# Designing a minibinder for a PepSY domain-containing protein

The target is a PepSY domain-containing protein from a Gammaproteobacteria bacterium.

Target sequence: MDNSEAIEILSEELDKYRGKAYSELKTLATGQPIGKEVRTYNDADYNVEVVVDWVDQPDGNIKVLAFIEDGEMRSFFPLSKQFIKTPEDTFLED

Starting binder: PVEEVIEEALELLEEFEKNGMDIDDVKDELAEMLPNLDPEDAKEVLRNLHIAAGMMADKEDEEEMLSVLKELADEAEKRAEEEEKANQ

Backbone model:
């Protein structure tokens, strides 16, 4: 797996979620992974999963956590990135 | 069943986060659970723990737990590779 390519894909996917308002992220805060397959220009295949959930309690801070691994699915510890959105529609960065 | 192992492992993470359990003790207990699972079950357990660690409120706890999970994942990966070679 090319880590630089994987990190860029993670960042692009997370940017889509960063663009969502807190009220929209709240509707997505189910804790269930949302998966998609990403095929690159060079025919590399990646699985991306995004989890949106409450940090401590409902109506509080929301964390968006994304994972990426190559299509062979041999990884026991995928690369990940995340951010936190507050009820005031501000970001808490890791 | 793998679901029971997941539940037990998630309880350990909760004890670590809420009760301040020693991270080395958590690692030792998790390390005892994983070798008894086939590789697909071990991946499922580790994935559930990775998500749970990522949802921890305290960043320092998250970083400590993720470091432990990385070590356990490397060990599980090695075991899976060794089993594959033994079957050739």
């Amino acid at each position: 797996m090319d880590n630089s390519e994987a990190i860029e894909i993670l960042s692009e996917e997370l940017d889509k979620y960063r663009g969502k308002a807190y009220s929209e992220l709240k509707t997505l805060a189910t804790g269930q992974p949302i998966g998609k397959e990403v095929r690159t220009y060079n025919d590399a295949d990646y699985n991306v999963e995004v989890v949106v959930d409450w940090v401590d309690q409902p109506d509080g801070n929301i964390k968006v956590l994304a994972f990426i691994e190559d299509g062979e699915m041999r990884s026991f510890f995928p690369l990940s990135k995340q951010f936190i959105k507050t009820p005031e529609d501000t970001f808490l960065e890791d | 069943p793998v679901e029971e192992v997941i539940e037990e492992a998630l309880e350990l993470l909760e004890e670590f986060e809420k009760n301040g359990m020693d991270i080395d003790d958590v690692k030792d207990e998790l390390a005892e659970m994983l070798p008894n699972l086939d590789p697909e079950d071990a991946k499922e357990v580790l994935r559930n723990l990775h998500i749970a660690a990522g949802m921890m409120a305290d960043k320092e706890d998250e970083e400590e737990m993720l470091s432990v999970l990385k070590e356990l994942a490397d060990e599980a990966e090695k075991r899976a590779e060794e089993e594959e070679k033994a079957n050739q």

All structures and effects reported here come from prediction, not measurement.

## 1. L46I and A73I

Problem: Binder L46 rests on target F76, and A73 on target F76 and F77. Do L46I and A73I improve complementarity?

Solution: No, predicted binding worsens, so the start remains the running best. The mutant cannot be placed confidently. Branching near the backbone may fit poorly against these rings.

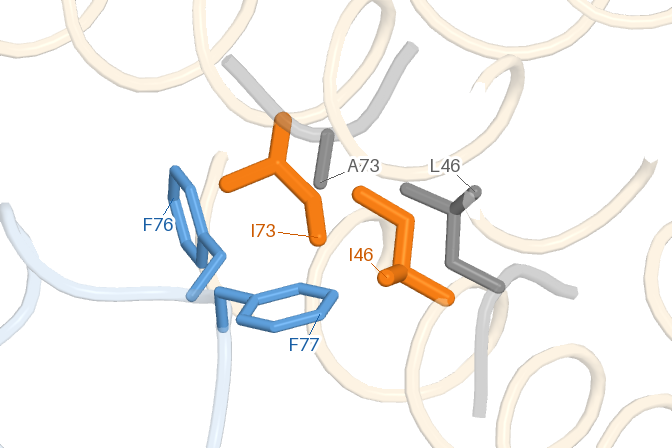
L46I and A73I beside target F76 and F77, with old side chains gray, new ones orange and target residues blue. Dashes in these pictures mark polar contacts in a single prediction; the text follows the consensus of the predictions, so the two can differ.

## 2. R47K and H50W

Problem: Binder R47 forms salt bridges with target E49 and E69 and touches F67; H50 meets target F67 and F77. Do R47K and H50W compromise binding?

Solution: Yes, modelled binding suffers, and both are dropped. K47 keeps the bridges but loses F67, while W50 adds target P78. Either the lost packing or the bulkier ring could be responsible.

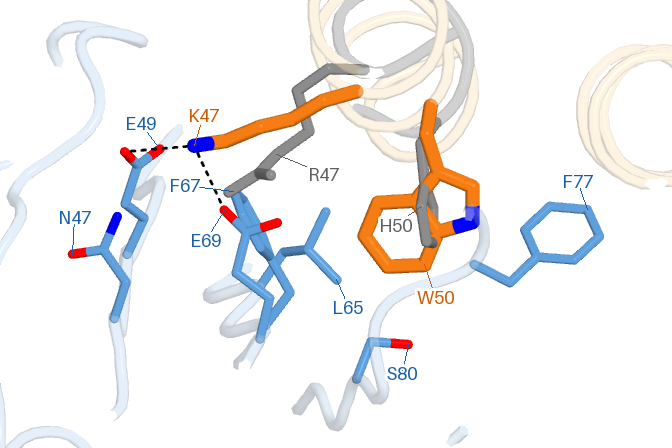
R47K and H50W near target E49, F67, E69 and F77.

## 3. P39W and K43M

Problem: Binder P39 grazes target F76, while K43 lies against it and hydrogen-bonds to the target M73 backbone. If P39W and K43M go in, what follows?

Solution: Predicted binding decreases sharply, and neither is kept. No reliable pose emerges. Methionine cannot make lysine's hydrogen bond, and tryptophan may crowd this end of the helix.

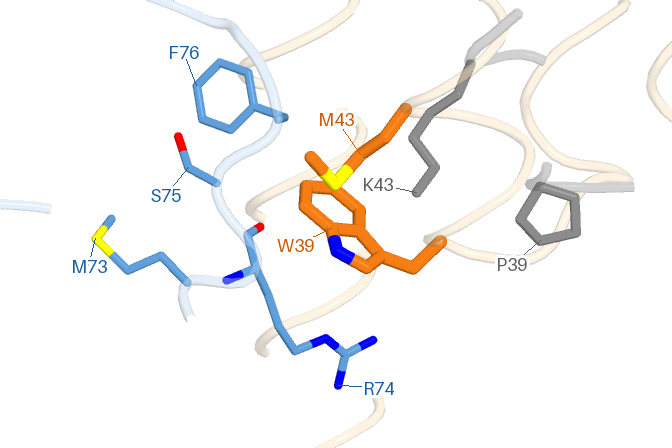
P39W and K43M beside target M73 through F76.

## 4. G54L and E84K

Problem: Binder G54 makes a backbone hydrogen bond to target K63, and E84 bridges to target R74. What happens to binding in the G54L/E84K mutant?

Solution: It likely stays put, and the running best stands. L54 keeps the bond and adds target L65 and F67, while K84 loses the bridge. Binder K43 switches its hydrogen bond to the target R74 backbone. Gains and losses may cancel.

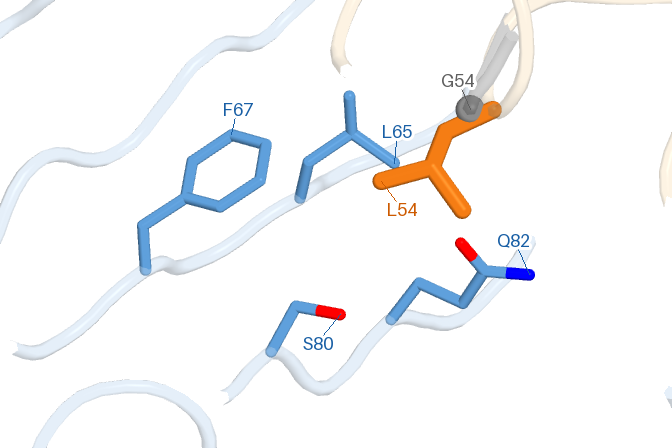
G54L near target L65, F67, S80 and Q82.

## 5. K43R and G54E

Problem: Binder K43 contacts target M73 and F76, and G54 bonds to target K63. Is the K43R/G54E mutant a weaker or stronger partner?

Solution: Stronger, the prediction suggests, and it becomes the running best. R43 lies along target R74, S75 and F76. E54 keeps the backbone bond, adds a salt bridge to K63 and touches target L65, though it nears the like-charged target D94. The pose shifts and binder E84 loses its bridge. Broader packing and the new charge pair may both help.

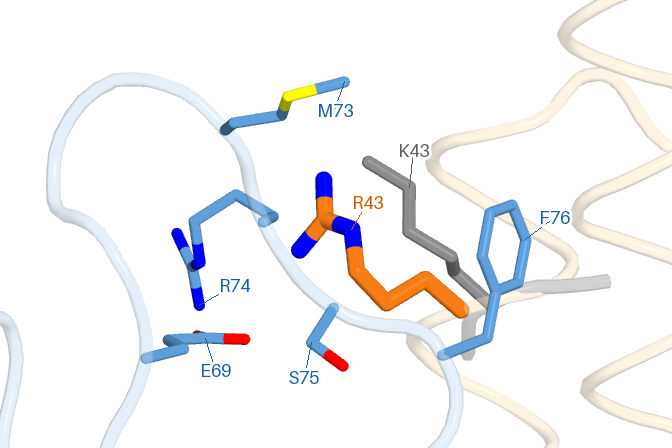
K43R beside target R74, S75 and F76.

## 6. E29R and H50F

Problem: Binder E29 has no lasting target contact, while H50 sits against target F67 and F77. Would E29R with H50F bind better or worse than the running best?

Solution: Far worse, as modelled, so both are dropped. R29 stays clear of the target. The pose moves, and F50 touches target F77 and P78 but loses F67. Histidine's smaller, polar ring may suit this spot better.

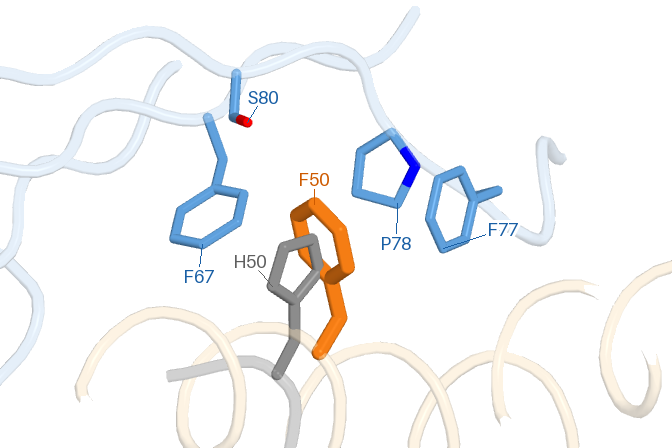
H50F among target F67, F77, P78 and S80.

## 7. R43A and L66T

Problem: Binder R43 spans target R74 to F76, and L66 just brushes target F77. Do R43A and L66T improve the fit?

Solution: No, computed binding worsens, and the running best stands. A43 retains R74 and F76 but loses S75, while T66 settles against F77. Alanine probably covers the loop less well, though threonine could also weaken its own helix.

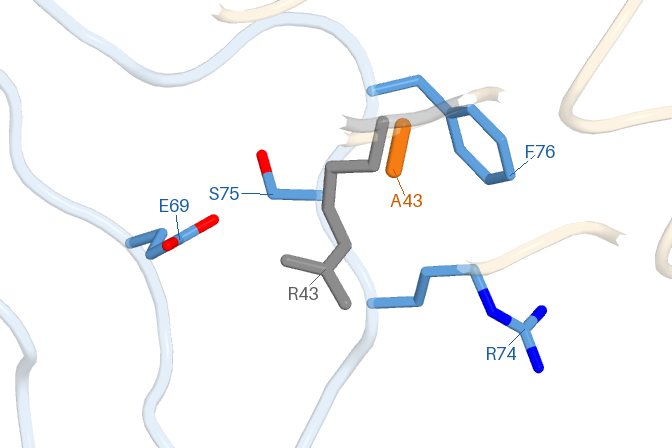
R43A beside target R74, S75 and F76.

## 8. K59Y and E77M

Problem: Binder K59 only skims target D94, and E77 leans on target F76. Is binding compromised by K59Y and E77M?

Solution: Yes, severely in the prediction, and neither is kept. The mutant has no dependable pose, so contacts cannot explain the loss.

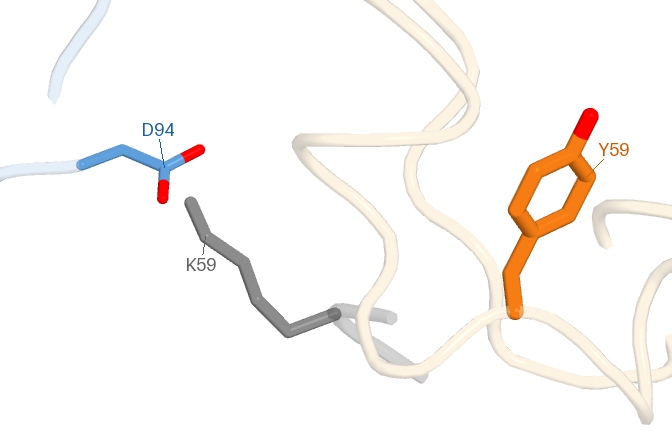
K59Y near target D94, with the mutant laid onto the earlier design's pose.

## 9. N48H and H50F

Problem: Binder N48 makes no stable target contact, and H50 meets target F67 and F77. Suppose N48H and H50F are introduced: what happens?

Solution: Expected binding decreases steeply, and both are dropped. The pose is uncertain. H50F has now fared badly with different partners from outside the interface, making it the likelier cause.

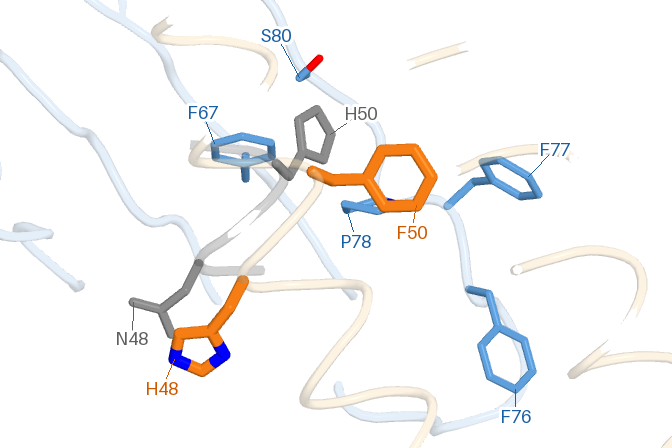
N48H and H50F near target F67, F76, F77 and P78.

## 10. M33I and E62R

Problem: Binder M33 has no regular target contact. Binder E62 bridges to target K63 but sits near the negative target D94. What happens to binding with M33I and E62R?

Solution: It likely goes up, giving a new running best. R62 bridges to D94, at the price of a like charge near K63. Binder E54 gains a hydrogen bond to target S80. With E54 available to pair with K63, a positive residue may serve better at 62. I33 stays off the target, and its share is unknown.

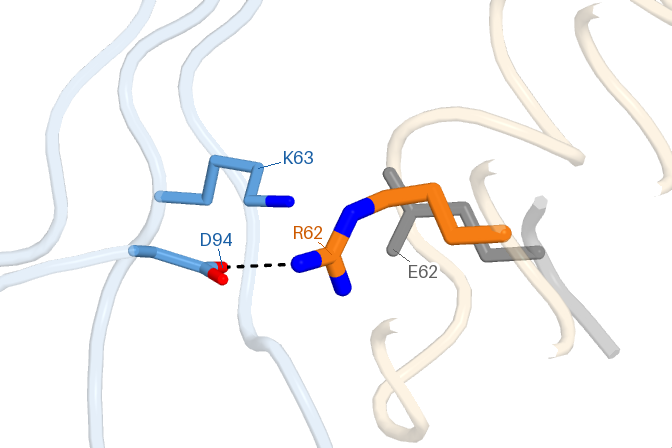
E62R near target K63 and D94.

## 11. A57K and K70E

Problem: Binder A57, in a loop, hardly reaches target D56, and K70 lies on target F77. Do A57K and K70E make a weaker or stronger partner?

Solution: Stronger, according to the prediction, and both are carried forward. K57 packs against D56 and forms a salt bridge with it, while E70 still touches F77. The new charge pair is the most evident explanation.

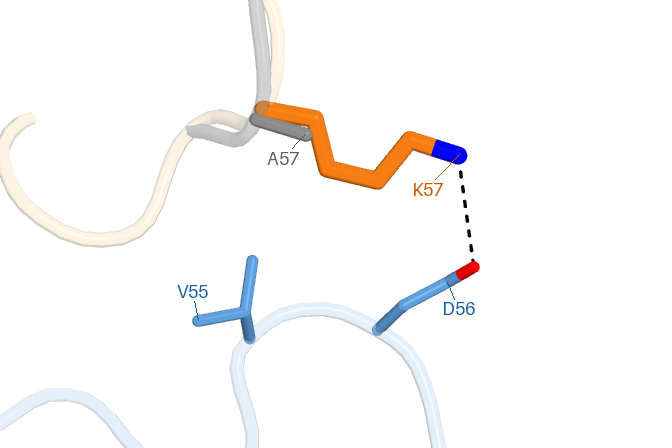
A57K beside target V55 and D56.

## 12. H50W and A73F

Problem: Binder H50 now touches target F67, F77 and P78; A73 meets target F76 and F77. Would H50W with A73F bind better or worse than the running best?

Solution: Much worse, as computed, and neither is kept. W50 adds target S80, and F73 still meets both rings. However, binder R43 loses target R74 and S75, and binder L46 loses F76. The added bulk may push the helices off this loop.

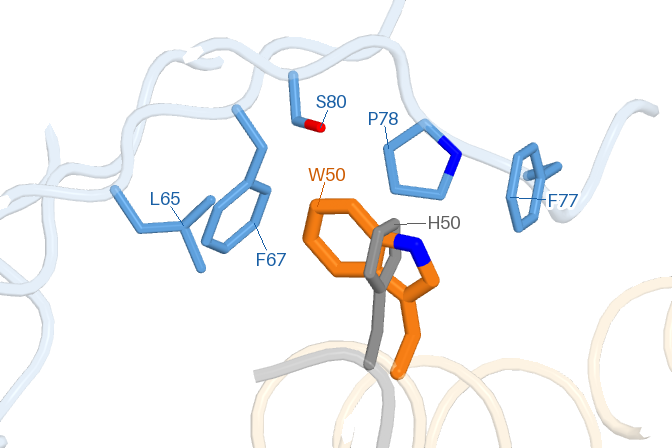
H50W among target L65, F67, F77, P78 and S80.

## 13. R43K and H50Q

Problem: Binder R43 covers target R74 to F76, and H50 contacts target F67, F77 and P78. Do R43K and H50Q improve complementarity?

Solution: No, predicted binding worsens greatly, and both are dropped. K43 loses S75 and hydrogen-bonds to the R74 backbone, close to that residue's positive charge. Q50 keeps histidine's partners and bonds to the P78 backbone. Extra hydrogen bonds apparently do not make up for altered side-chain shapes.

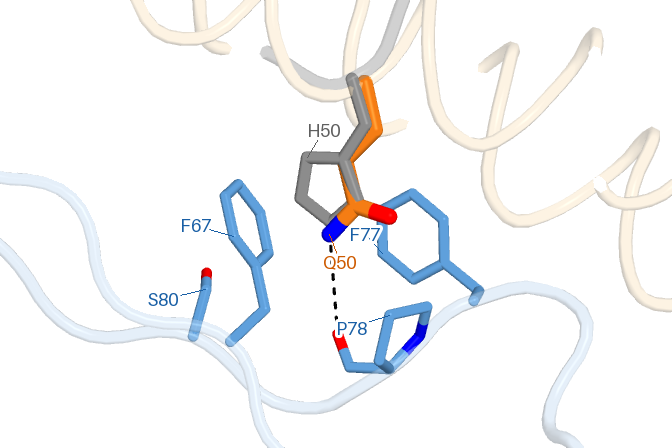
H50Q among target F67, F77, P78 and S80.

## 14. R43E and R62T

Problem: Binder R43 lies along target R74 to F76, and R62 is near target K63. Do R43E and R62T compromise binding?

Solution: Yes, modelled binding weakens, so the running best stands. E43 bridges to R74 but loses S75 and approaches the negative target E69. T62 makes no lasting contact. Binder H50 loses target P78, and E54 its bond to target S80. These losses may outweigh the new bridge.

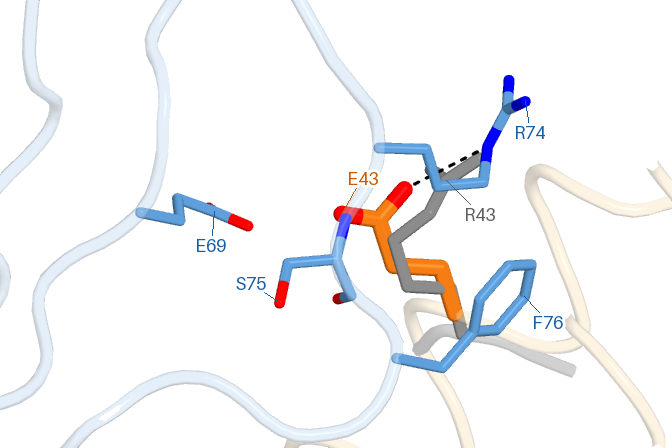
R43E near target E69, R74, S75 and F76.

## 15. L46K and E70D

Problem: Binder L46 rests on target F76, and E70 on target F77. If L46K and E70D are made, what follows?

Solution: Predicted binding decreases sharply, and neither is kept. K46 touches both rings, but the shorter D70 scarcely reaches F77, and binder R43 loses its packing along target R74 to F76. A charge in leucine's hydrophobic spot may unsettle the patch.

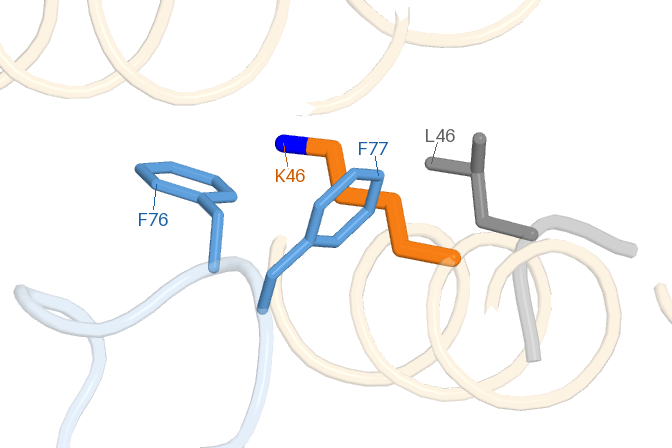
L46K beside target F76 and F77.

## 16. H50Q and R62K

Problem: Binder H50 contacts target F67, F77 and P78, and R62 sits near target K63. What happens to binding in the H50Q/R62K mutant?

Solution: It likely goes down a long way, and both are dropped. Q50 trades packing on P78 for a bond to its backbone. K62, still near K63, bridges to target D94, and binder E54 bonds to target Q82. Since position 62 stays positive, suspicion falls mainly on losing histidine.

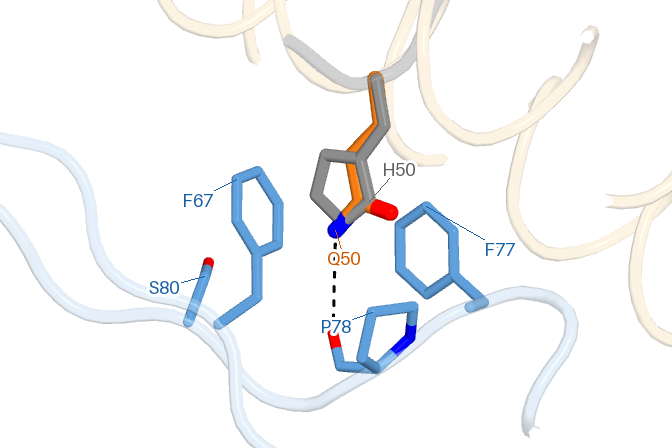
H50Q near target F67, F77, P78 and S80.

## 17. I51V and E70V

Problem: Binder I51 touches target V51 and F67, and E70 touches target F77. Is the I51V/E70V mutant a weaker or stronger partner?

Solution: Apparently neither, in the prediction, so the running best stands. The binder's new V51 keeps only F67, and V70 still meets F77. Binder R47 exchanges its bridge to target E49 for backbone bonds to target M73 and S75, which may compensate.

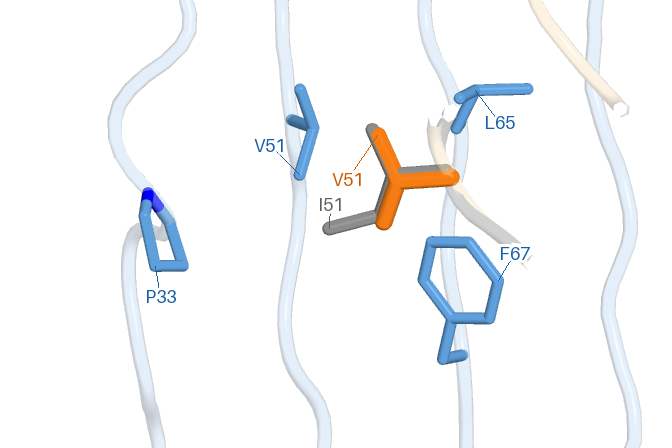
I51V near target P33, V51, L65 and F67.

## 18. E70K and E77K

Problem: Binder E70 lies on target F77, and E77 on target F76. Would E70K with E77K bind better or worse than the running best?

Solution: Better, as modelled, and both are kept. The lysines touch the same rings, so contacts alone do not explain the gain. Positive charge may suit both the aromatic faces and this acid-rich target.

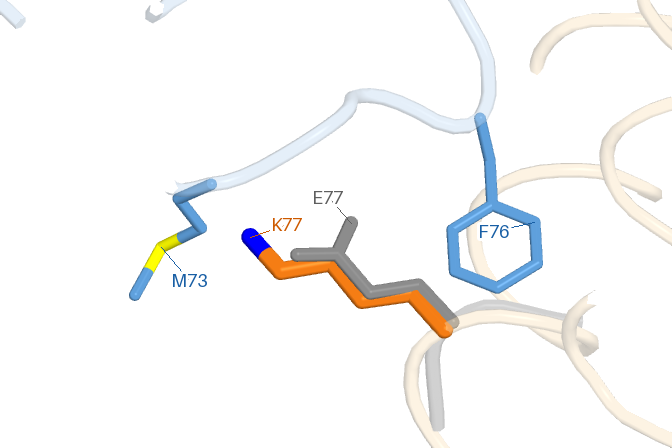
E77K beside target M73 and F76.

## The best design and what the target wants

Mutant 18 is the overall best, with a confidently modelled interface and far better predicted binding than the start. It carries M33I, K43R, G54E, A57K, E62R and E77K, with position 70 back to lysine.

Final binder: PVEEVIEEALELLEEFEKNGMDIDDVKDELAEILPNLDPEDAREVLRNLHIAAEMMKDKEDREEMLSVLKELADEAKKRAEEEEKANQ

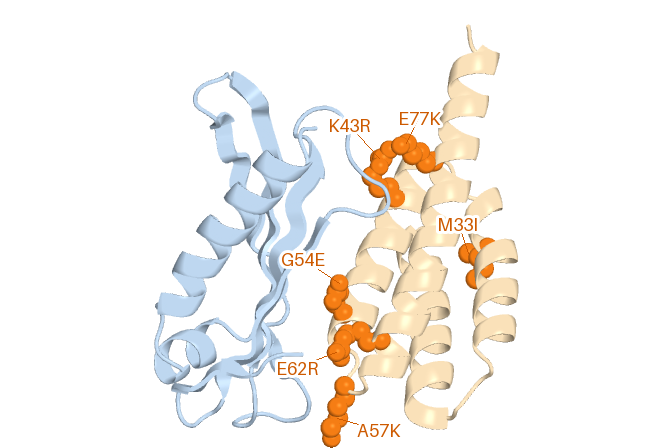
The final complex, with the target pale blue, the binder pale orange and side chains that differ from the start as orange spheres.

Changes came in pairs, so individual roles remain inferences. The predictions favor close packing around target F76 and F77, with leucine at binder 46, alanines at 73, 76 and 80, and lysines at 70 and 77. They favor arginine at binder 43, along the target's R74 to F76 loop, and above all histidine at binder 50, against target F67, F77 and P78. Binder I51 and M55 supply hydrophobic cover for the target's strands, and valine seems tolerable at 51.

Around this core, the predictions favor complementary polar partners: binder R47 for target E49 and E69, K57 for target D56, and R62 for target D94. Binder E54 hydrogen-bonds to target K63 and S80.

They disfavor tryptophan, phenylalanine or glutamine at binder 50, larger residues at 73, and isoleucine or lysine at 46. An added contact appears to be worth little if it disturbs the packing around target F76 and F77.